Client: What is the target, and where does the binder sit?

Consultant: It is a bacteriocin-protection protein from Phenylobacterium sp., possibly just one domain. The site spans helices bearing tyrosines and charged side chains, plus a loop near the C-terminus.

Client: Here is the target sequence: MPRDELPLLTFADADSLRRWLEEQGETSPGAWLRFAKEGAPEPTVSKSDAIDCALAYGWVDGQLGGLDAHYFKTRFSPRRPKSAWSQINCQKVEQLEQAGRLHPRGRAQVDQAKADGRWAAAYAGQSKAAPDADLEAALDAEPAARALFDALDSANRYAILYRAHQARTPEKRAAKIAELVDMLSRGDTIHPRRAKRSS

And the starting nanobody: QVQLQESGGGLVQPGGSLRLSCAASGDISKYEEMGWYRQSPGKQRELVATIFYDGVTYHVYSVKGRFTISRENAKNAWYLQMNSLKPEDTGVYYCHADDFSLKKSWGQGTQVTVSS

Computed backbone of the complex, before any changes:
């Protein structure tokens, strides 16, 4: 199924999503998951819980999308073989494992990434996983912010990417990205940077 | 106005353990990120570990596997369990927190000394 034609699915809770992933996760090419905003008439699984379920089964979240005043959507799909791992996902998966929540399908993806160097590259800040398109566009629009972001140490890069990633709704994500890019354009970072070497 | 106060520092032999605590005077659910920095003699203050509001953690490479950050929302506190301590871990440890508007709060610091 082409990516643009992925089904839009709604789950009431984490357990119903987990059962779907158990039954459909090895054959489905992906799905849009619908999430309730505050005040929605029908509750859904939270985006945070859905991300945890997805990671546990070797799936990843992707693009956010708007729907209406009460709901938004996020694309979820199986991790492609040999795709780069983000440090965010590595940290989340380690916590799932420590909590006993990592399914064998998720563990298989972790084991492969460790065996072929993608896991170590993520922690070294050398992962080829790119920021999402909306963050990239915002950085490209602000040359000073782009330059500083590209020069960030691993801790600062992680902190920026994680904050954007964790924004719950499209509106909150846009506001967070604007705030982070403005901070970078002023030359500020979340954590102190080491002194630059002269060139 | 929230204040942060560290405790649990001290003198310990190499290979030993310490547990640092950061107590906040107010509700820590308003923080986006909470954590620990350290400043070793003659060096710049550096990040050690952080925990985000949703419980996800980040540890710098030099302490990964030896140090563990955790928190207790009900007590408005977060912690740094430091195991297998080395002389290079010596320094002043500061807790810090960022709110969702990127405003920082800092503790006063607690000394950790690792020597025989």
């Amino acid at each position: 199924m082409p990516r643009d034609e992925l089904p839009l699915l709604t789950f009431a809770d984490a357990d119903s999503l987990r059962r779907w992933l158990e039954e459909q996760g090895e054959t489905s090419p992906g799905a849009w998951l619908r999430f309730a905003k505050e005040g929605a008439p029908e509750p859904t699984v939270s985006k945070s819980d859905a991300i945890d379920c997805a990671l546990a089964y070797g799936w990843v979240d992707g693009q956010l999308g708007g729907l209406d005043a009460h709901y938004f959507k996020t694309r979820f799909s199986p991790r492609r073989p040999k795709s780069a791992w983000s440090q965010i996902n590595c940290q989340k998966v380690e916590q799932l494992e420590q909590a006993g929540r990592l399914h064998p399908r998720g563990r298989a993806q972790v084991d492969q990434a460790k065996a072929d160097g993608r896991w170590a590259a993520a922690y070294a800040g050398q992962s080829k996983a790119a920021p999402d398109a909306d963050l990239e566009a915002a950085l490209d629009a602000e040359p000073a912010a782009r330059a500083l972001f590209d020069a960030l140490d691993s801790a600062n890069r992680y902190a920026i990417l994680y904050r954007a990633h964790q924004a719950r709704t499209p509106e909150k994500r846009a506001a967070k990205i604007a705030e982070l890019v403005d901070m970078l354009s002023r030359g500020d970072t979340i954590h102190p940077r080491r002194a630059k070497r002269s060139s | 106005q929230v204040q942060l106060q560290e405790s649990g520092g001290g003198l310990v032999q190499p290979g030993g353990s310490l547990r640092l605590s950061c107590a906040a005077s107010g509700d820590i659910s308003k923080y986006e990120e909470m954590g620990w920095y350290r400043q070793s003699p003659g060096k710049q203050r550096e990040l050690v570990a952080t925990i985000f509001y949703d419980g996800v953690t980040y540890h710098v490479y030099s302490v990964k596997g030896r140090f563990t950050i955790s928190r207790e929302n009900a007590k408005n506190a977060w912690y740094l369990q430091m195991n297998s301590l080395k002389p290079e871990d010596t320094g002043v440890y500061y807790c810090h927190a960022d709110d969702f508007s990127l405003k920082k709060s800092w503790g006063q610091g607690t000394q950790v000394t690792v020597s025989s």

Consultant: Numbering runs sequentially along each chain, with no antibody scheme. Every structure and binding outcome here is computed, not measured.

Client: Characterise the binding outcome of T50I.

Consultant: Greatly impaired binding is predicted. T50, in CDR2, only grazes target H191, and with isoleucine the nanobody cannot be placed reliably. So light a contact does not explain the loss, though the position may need something small or polar. The starting design remains our reference, the best design so far.

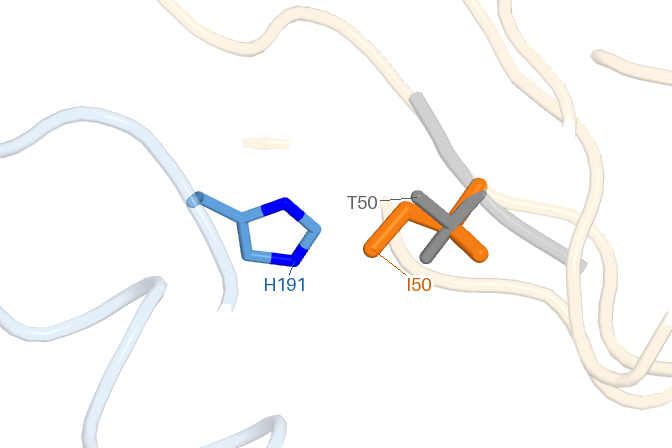
T50I beside target H191, with the old side chain gray, the new one orange and target residues blue. In every panel, a dashed line is a polar contact in that particular model; the discussion ignores those that don't recur across predictions.

Client: If we make D98I and F100H, do we lose affinity?

Consultant: No, we are predicted to gain it. In CDR3, D98 gives up a salt bridge to target R163, and isoleucine only brushes target R163, I190 and H191. Position 100 skims target K176 and E179 before and after. Nearby, binder L102 settles against target R163 and I190, and binder K104 gains a hydrogen bond to the target's T189 backbone. The loop may sit better, but neither edit can be credited alone. Both enter the reference.

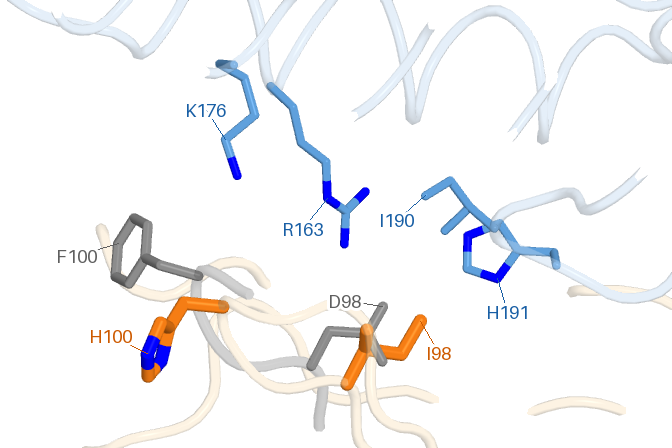
D98I and F100H with target R163, K176, I190 and H191.

Client: Is it true that E33Y would leave binding unaffected?

Consultant: No, predicted binding drops sharply. E33, in CDR1, forms a salt bridge with target R163 and a hydrogen bond with target H191, while the variant has no dependable placement. A bulky, neutral ring probably cannot link helix and loop as the carboxylate does.

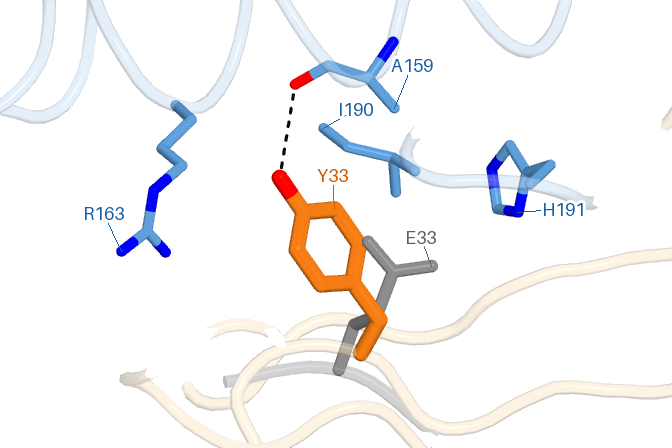
E33Y with target A159, R163, I190 and H191.

Client: What is the binding outcome of V56Y?

Consultant: Improved binding, as modelled. V56, in CDR2, rests on target Y162. Tyrosine instead reaches target D52, K92 and Q95, hydrogen-bonding to the aspartate, and the backbone of binder T57 gains a bond to target Q95. A long ring with a polar tip seems to suit this polar patch. This variant becomes the reference.

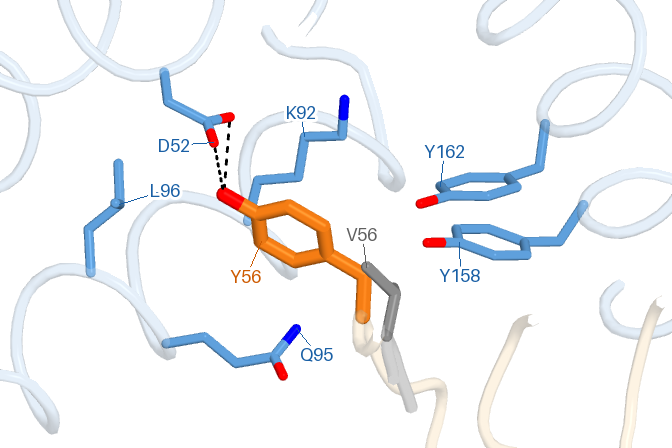
V56Y with target D52, K92, Q95 and Y162.

Client: Do D54S and Y56I together cost affinity?

Consultant: Yes, predicted affinity falls. D54, in CDR2, hydrogen-bonds to target Y162 and Q166, and serine keeps only the first bond. Binder I56 leaves the patch around target D52 for Y162, and binder E32 loses its salt bridges. Either edit could be responsible.

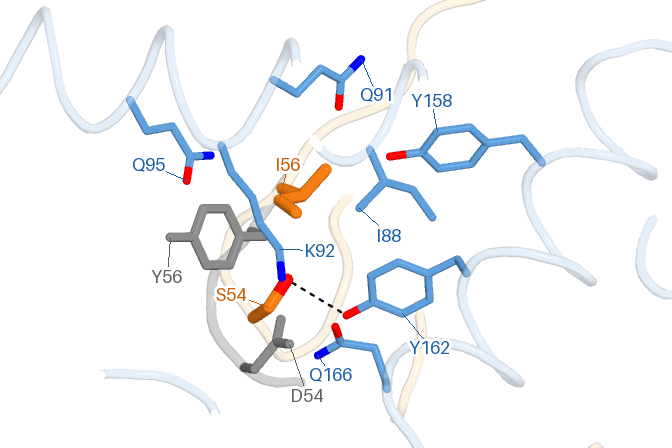
D54S and Y56I with target K92, Q95, Y162 and Q166.

Client: Would Y58I leave binding as it is?

Consultant: No, a large drop is expected. Y58, in CDR2, lies against target Q91, A155 and Y158. Isoleucine keeps the last two, and binder Y56 loses its hold on target D52. The ring may help position its neighbours.

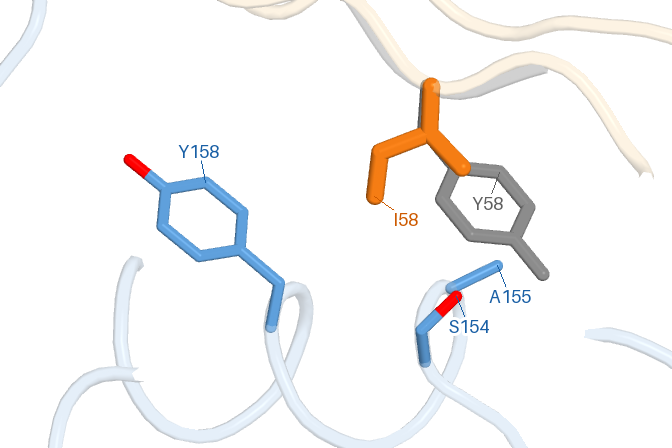
Y58I with target S154, A155 and Y158, the old binder laid onto the new pose.

Client: Characterise the outcome of Y56K with I98D.

Consultant: Binding is predicted to be much weaker. Binder K56 lies against target Y158 instead of the D52 patch. Binder D98 recovers its salt bridge to target R163, but the nanobody shifts and its E32 loses the bridges to target R163 and K176. Restoring one charge pair does not ensure a better interface.

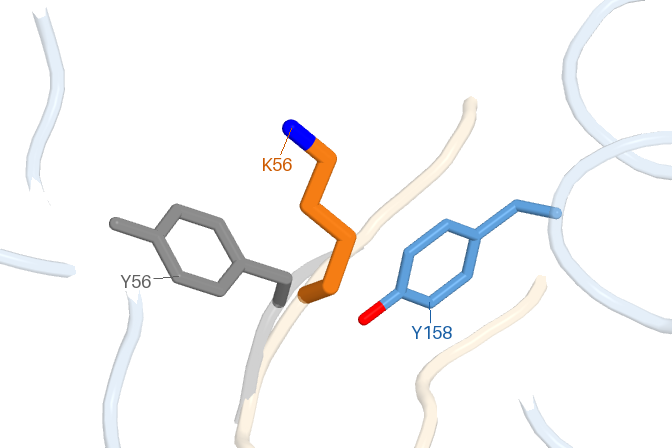
Y56K with target Y158, the old binder laid onto the new pose.

Client: If we make Y58H, do we lose affinity?

Consultant: Yes, computed affinity falls steeply. Where tyrosine rests on target Q91, A155 and Y158, histidine merely skims Q126, S154 and A155. A smaller, more polar ring appears to be no substitute.

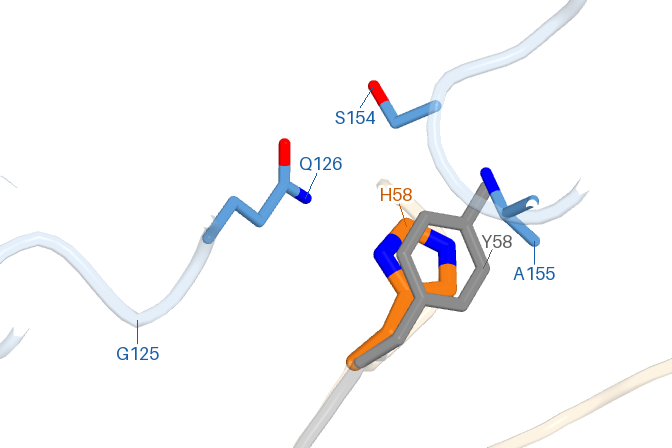
Y58H with target Q126, S154 and A155, the old binder laid onto the new pose.

Client: Is binding unaffected by D54I with K104Y?

Consultant: No, it is predicted to drop. Binder I54 touches target Y162 but cannot make aspartate's hydrogen bonds to Y162 and Q166. In CDR3, Y104 keeps lysine's bond to the target backbone at I190 and loses the one at T189. Lost polar contacts are a plausible cause, though the edits cannot be separated.

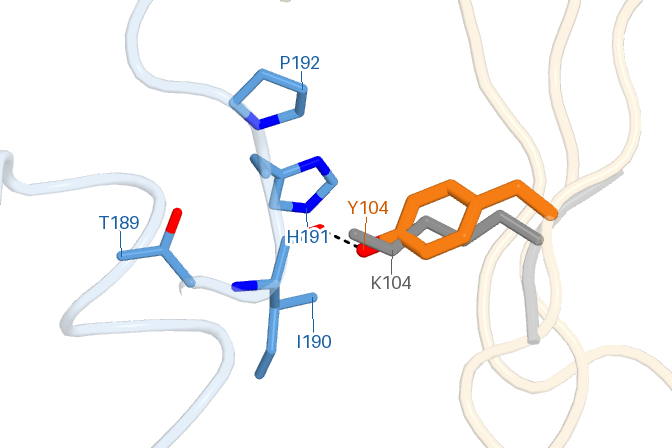
K104Y with target T189, I190, H191 and P192.

Client: How does binding fare with F52S?

Consultant: It is impaired in the prediction. Binder F52, in CDR2, nestles against target Y158 and Y162. Serine touches and hydrogen-bonds to Y162 but loses Y158, and binder Y56 lets go of target D52. The new bond apparently does not repay the lost ring.

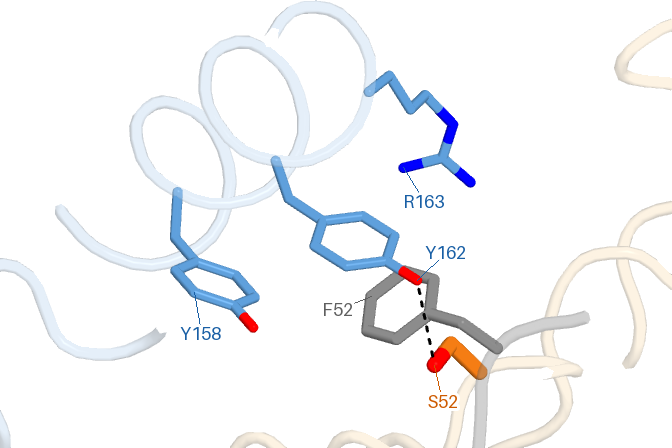
F52S with target Y158, Y162 and R163.

Client: Does Y58V cost affinity?

Consultant: Yes, modelled affinity falls. Of tyrosine's target partners, valine keeps only A155, and the nanobody shifts. It is probably too short to cover this surface, though the contacts do not explain why it suffers less than isoleucine or histidine.

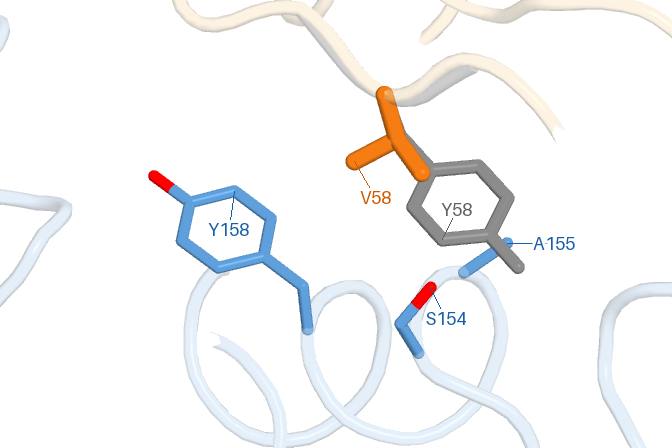
Y58V with target S154, A155 and Y158, the old binder laid onto the new pose.

Client: Is it true that F52I would make no difference?

Consultant: No, predicted binding drops greatly. Phenylalanine contacts target Y158 and Y162, whereas the variant yields no trustworthy complex. Taken with serine, this suggests that the flat ring matters and that hydrophobicity alone is insufficient.

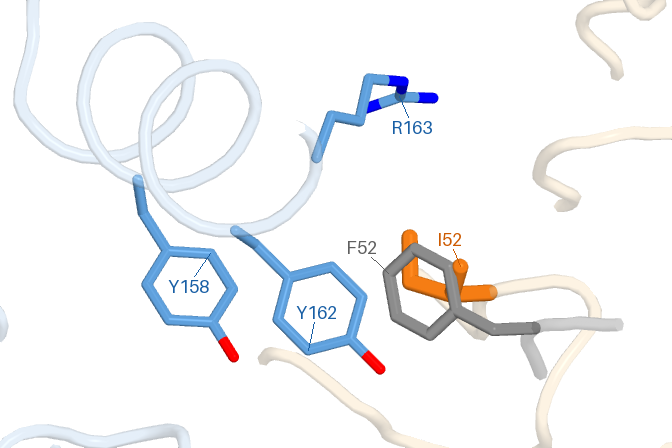
F52I with target Y158, Y162 and R163.

Client: Characterise the binding outcome of Y56N.

Consultant: Impaired binding is expected. Asparagine hydrogen-bonds to target Q95, Y158 and Y162, but gives up tyrosine's bond to target D52 and its packing across that patch. Reach and contact surface seem to matter more here than extra hydrogen bonds.

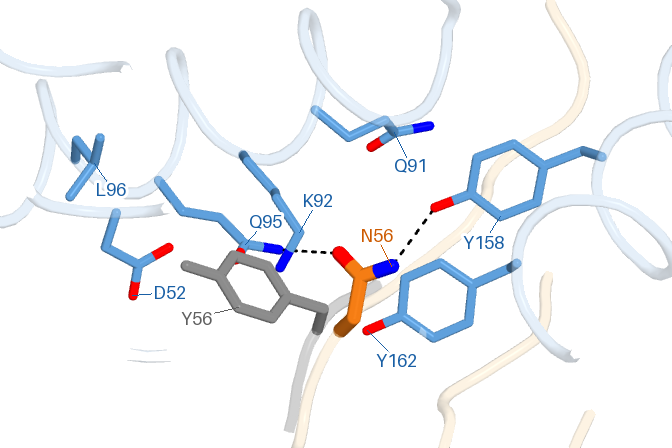
Y56N with target D52, K92, Q95, Y158 and Y162.

Client: If we make G55P and Y56E, do we lose affinity?

Consultant: Yes, predicted affinity falls heavily. Binder G55 sits lightly by target Q95, and binder Y56 holds the D52 patch. In the variant the nanobody moves, leaving proline grazing target G62 and glutamate grazing target A84 and S86. Proline may distort the CDR2 turn, and target D52 may repel glutamate, but neither effect is isolated.

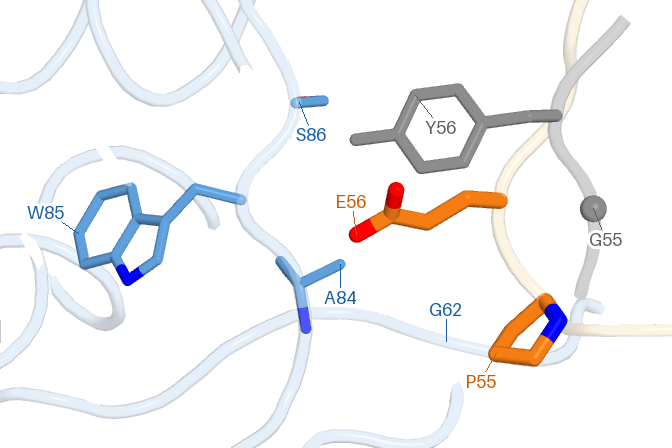
G55P and Y56E with target G62, A84, W85 and S86, the old binder laid onto the new pose.

Client: Would E32F leave binding unaffected?

Consultant: No, binding is predicted to rise. E32, in CDR1, forms salt bridges with target R163 and K176. Phenylalanine trades them for packing across target Y162, R163 and Q166. Binder Y53 gains a hydrogen bond to target Q166, and the backbone of binder H100 gains one to target K176. Covering this helix seems worth more than the charge pairs. The edit joins the reference.

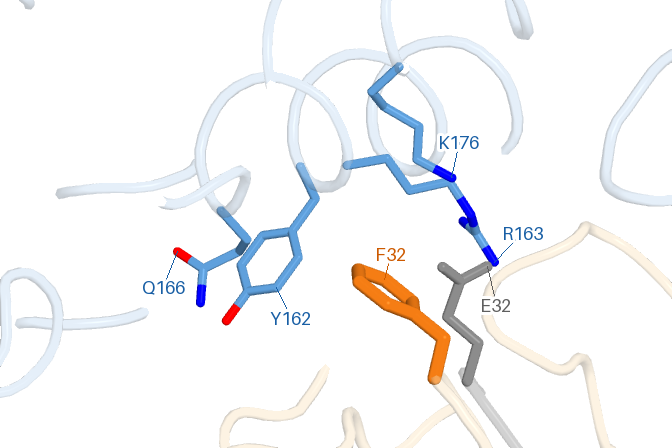
E32F with target Y162, R163, Q166 and K176.

Client: Which design is best overall?

Consultant: The one carrying E32F, V56Y, D98I and F100H. It is predicted to bind far better than the start, with a confidently modelled interface.

Its sequence is: QVQLQESGGGLVQPGGSLRLSCAASGDISKYFEMGWYRQSPGKQRELVATIFYDGYTYHVYSVKGRFTISRENAKNAWYLQMNSLKPEDTGVYYCHAIDHSLKKSWGQGTQVTVSS

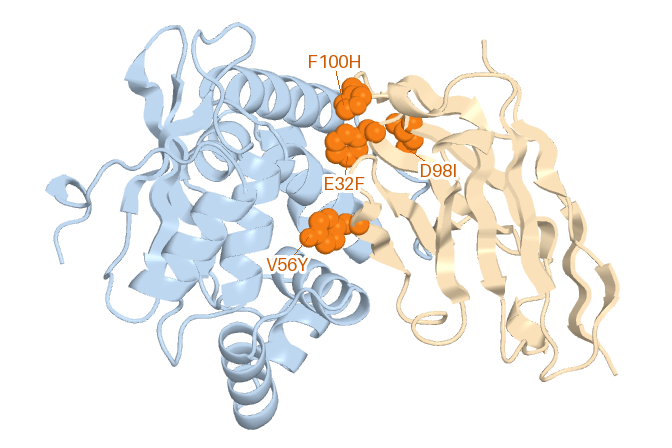
The final complex, with the target pale blue, the binder pale orange and side chains that differ from the start as orange spheres.

Client: What does this target want from a binder?

Consultant: The predictions favor aromatic side chains against its helices: binder F32 over target Y162, R163 and Q166, binder F52 on target Y158 and Y162, binder Y58 on target A155 and Y158, and binder Y56 reaching target D52, K92 and Q95.

The favored design also keeps polar anchors: binder E33 to target R163 and H191, framework Y37 to target H191, binder D54 to target Y162 and Q166, and binder K104 to the target's loop backbone. In CDR3, I98 and H100 are favored as a pair.

On the binder, the predictions argue against smaller replacements for the rings at 52, 56 and 58, against isoleucine at 50 or tyrosine at 33, and against P55 combined with E56. They give no support to trading a well-seated ring for an extra hydrogen bond or salt bridge.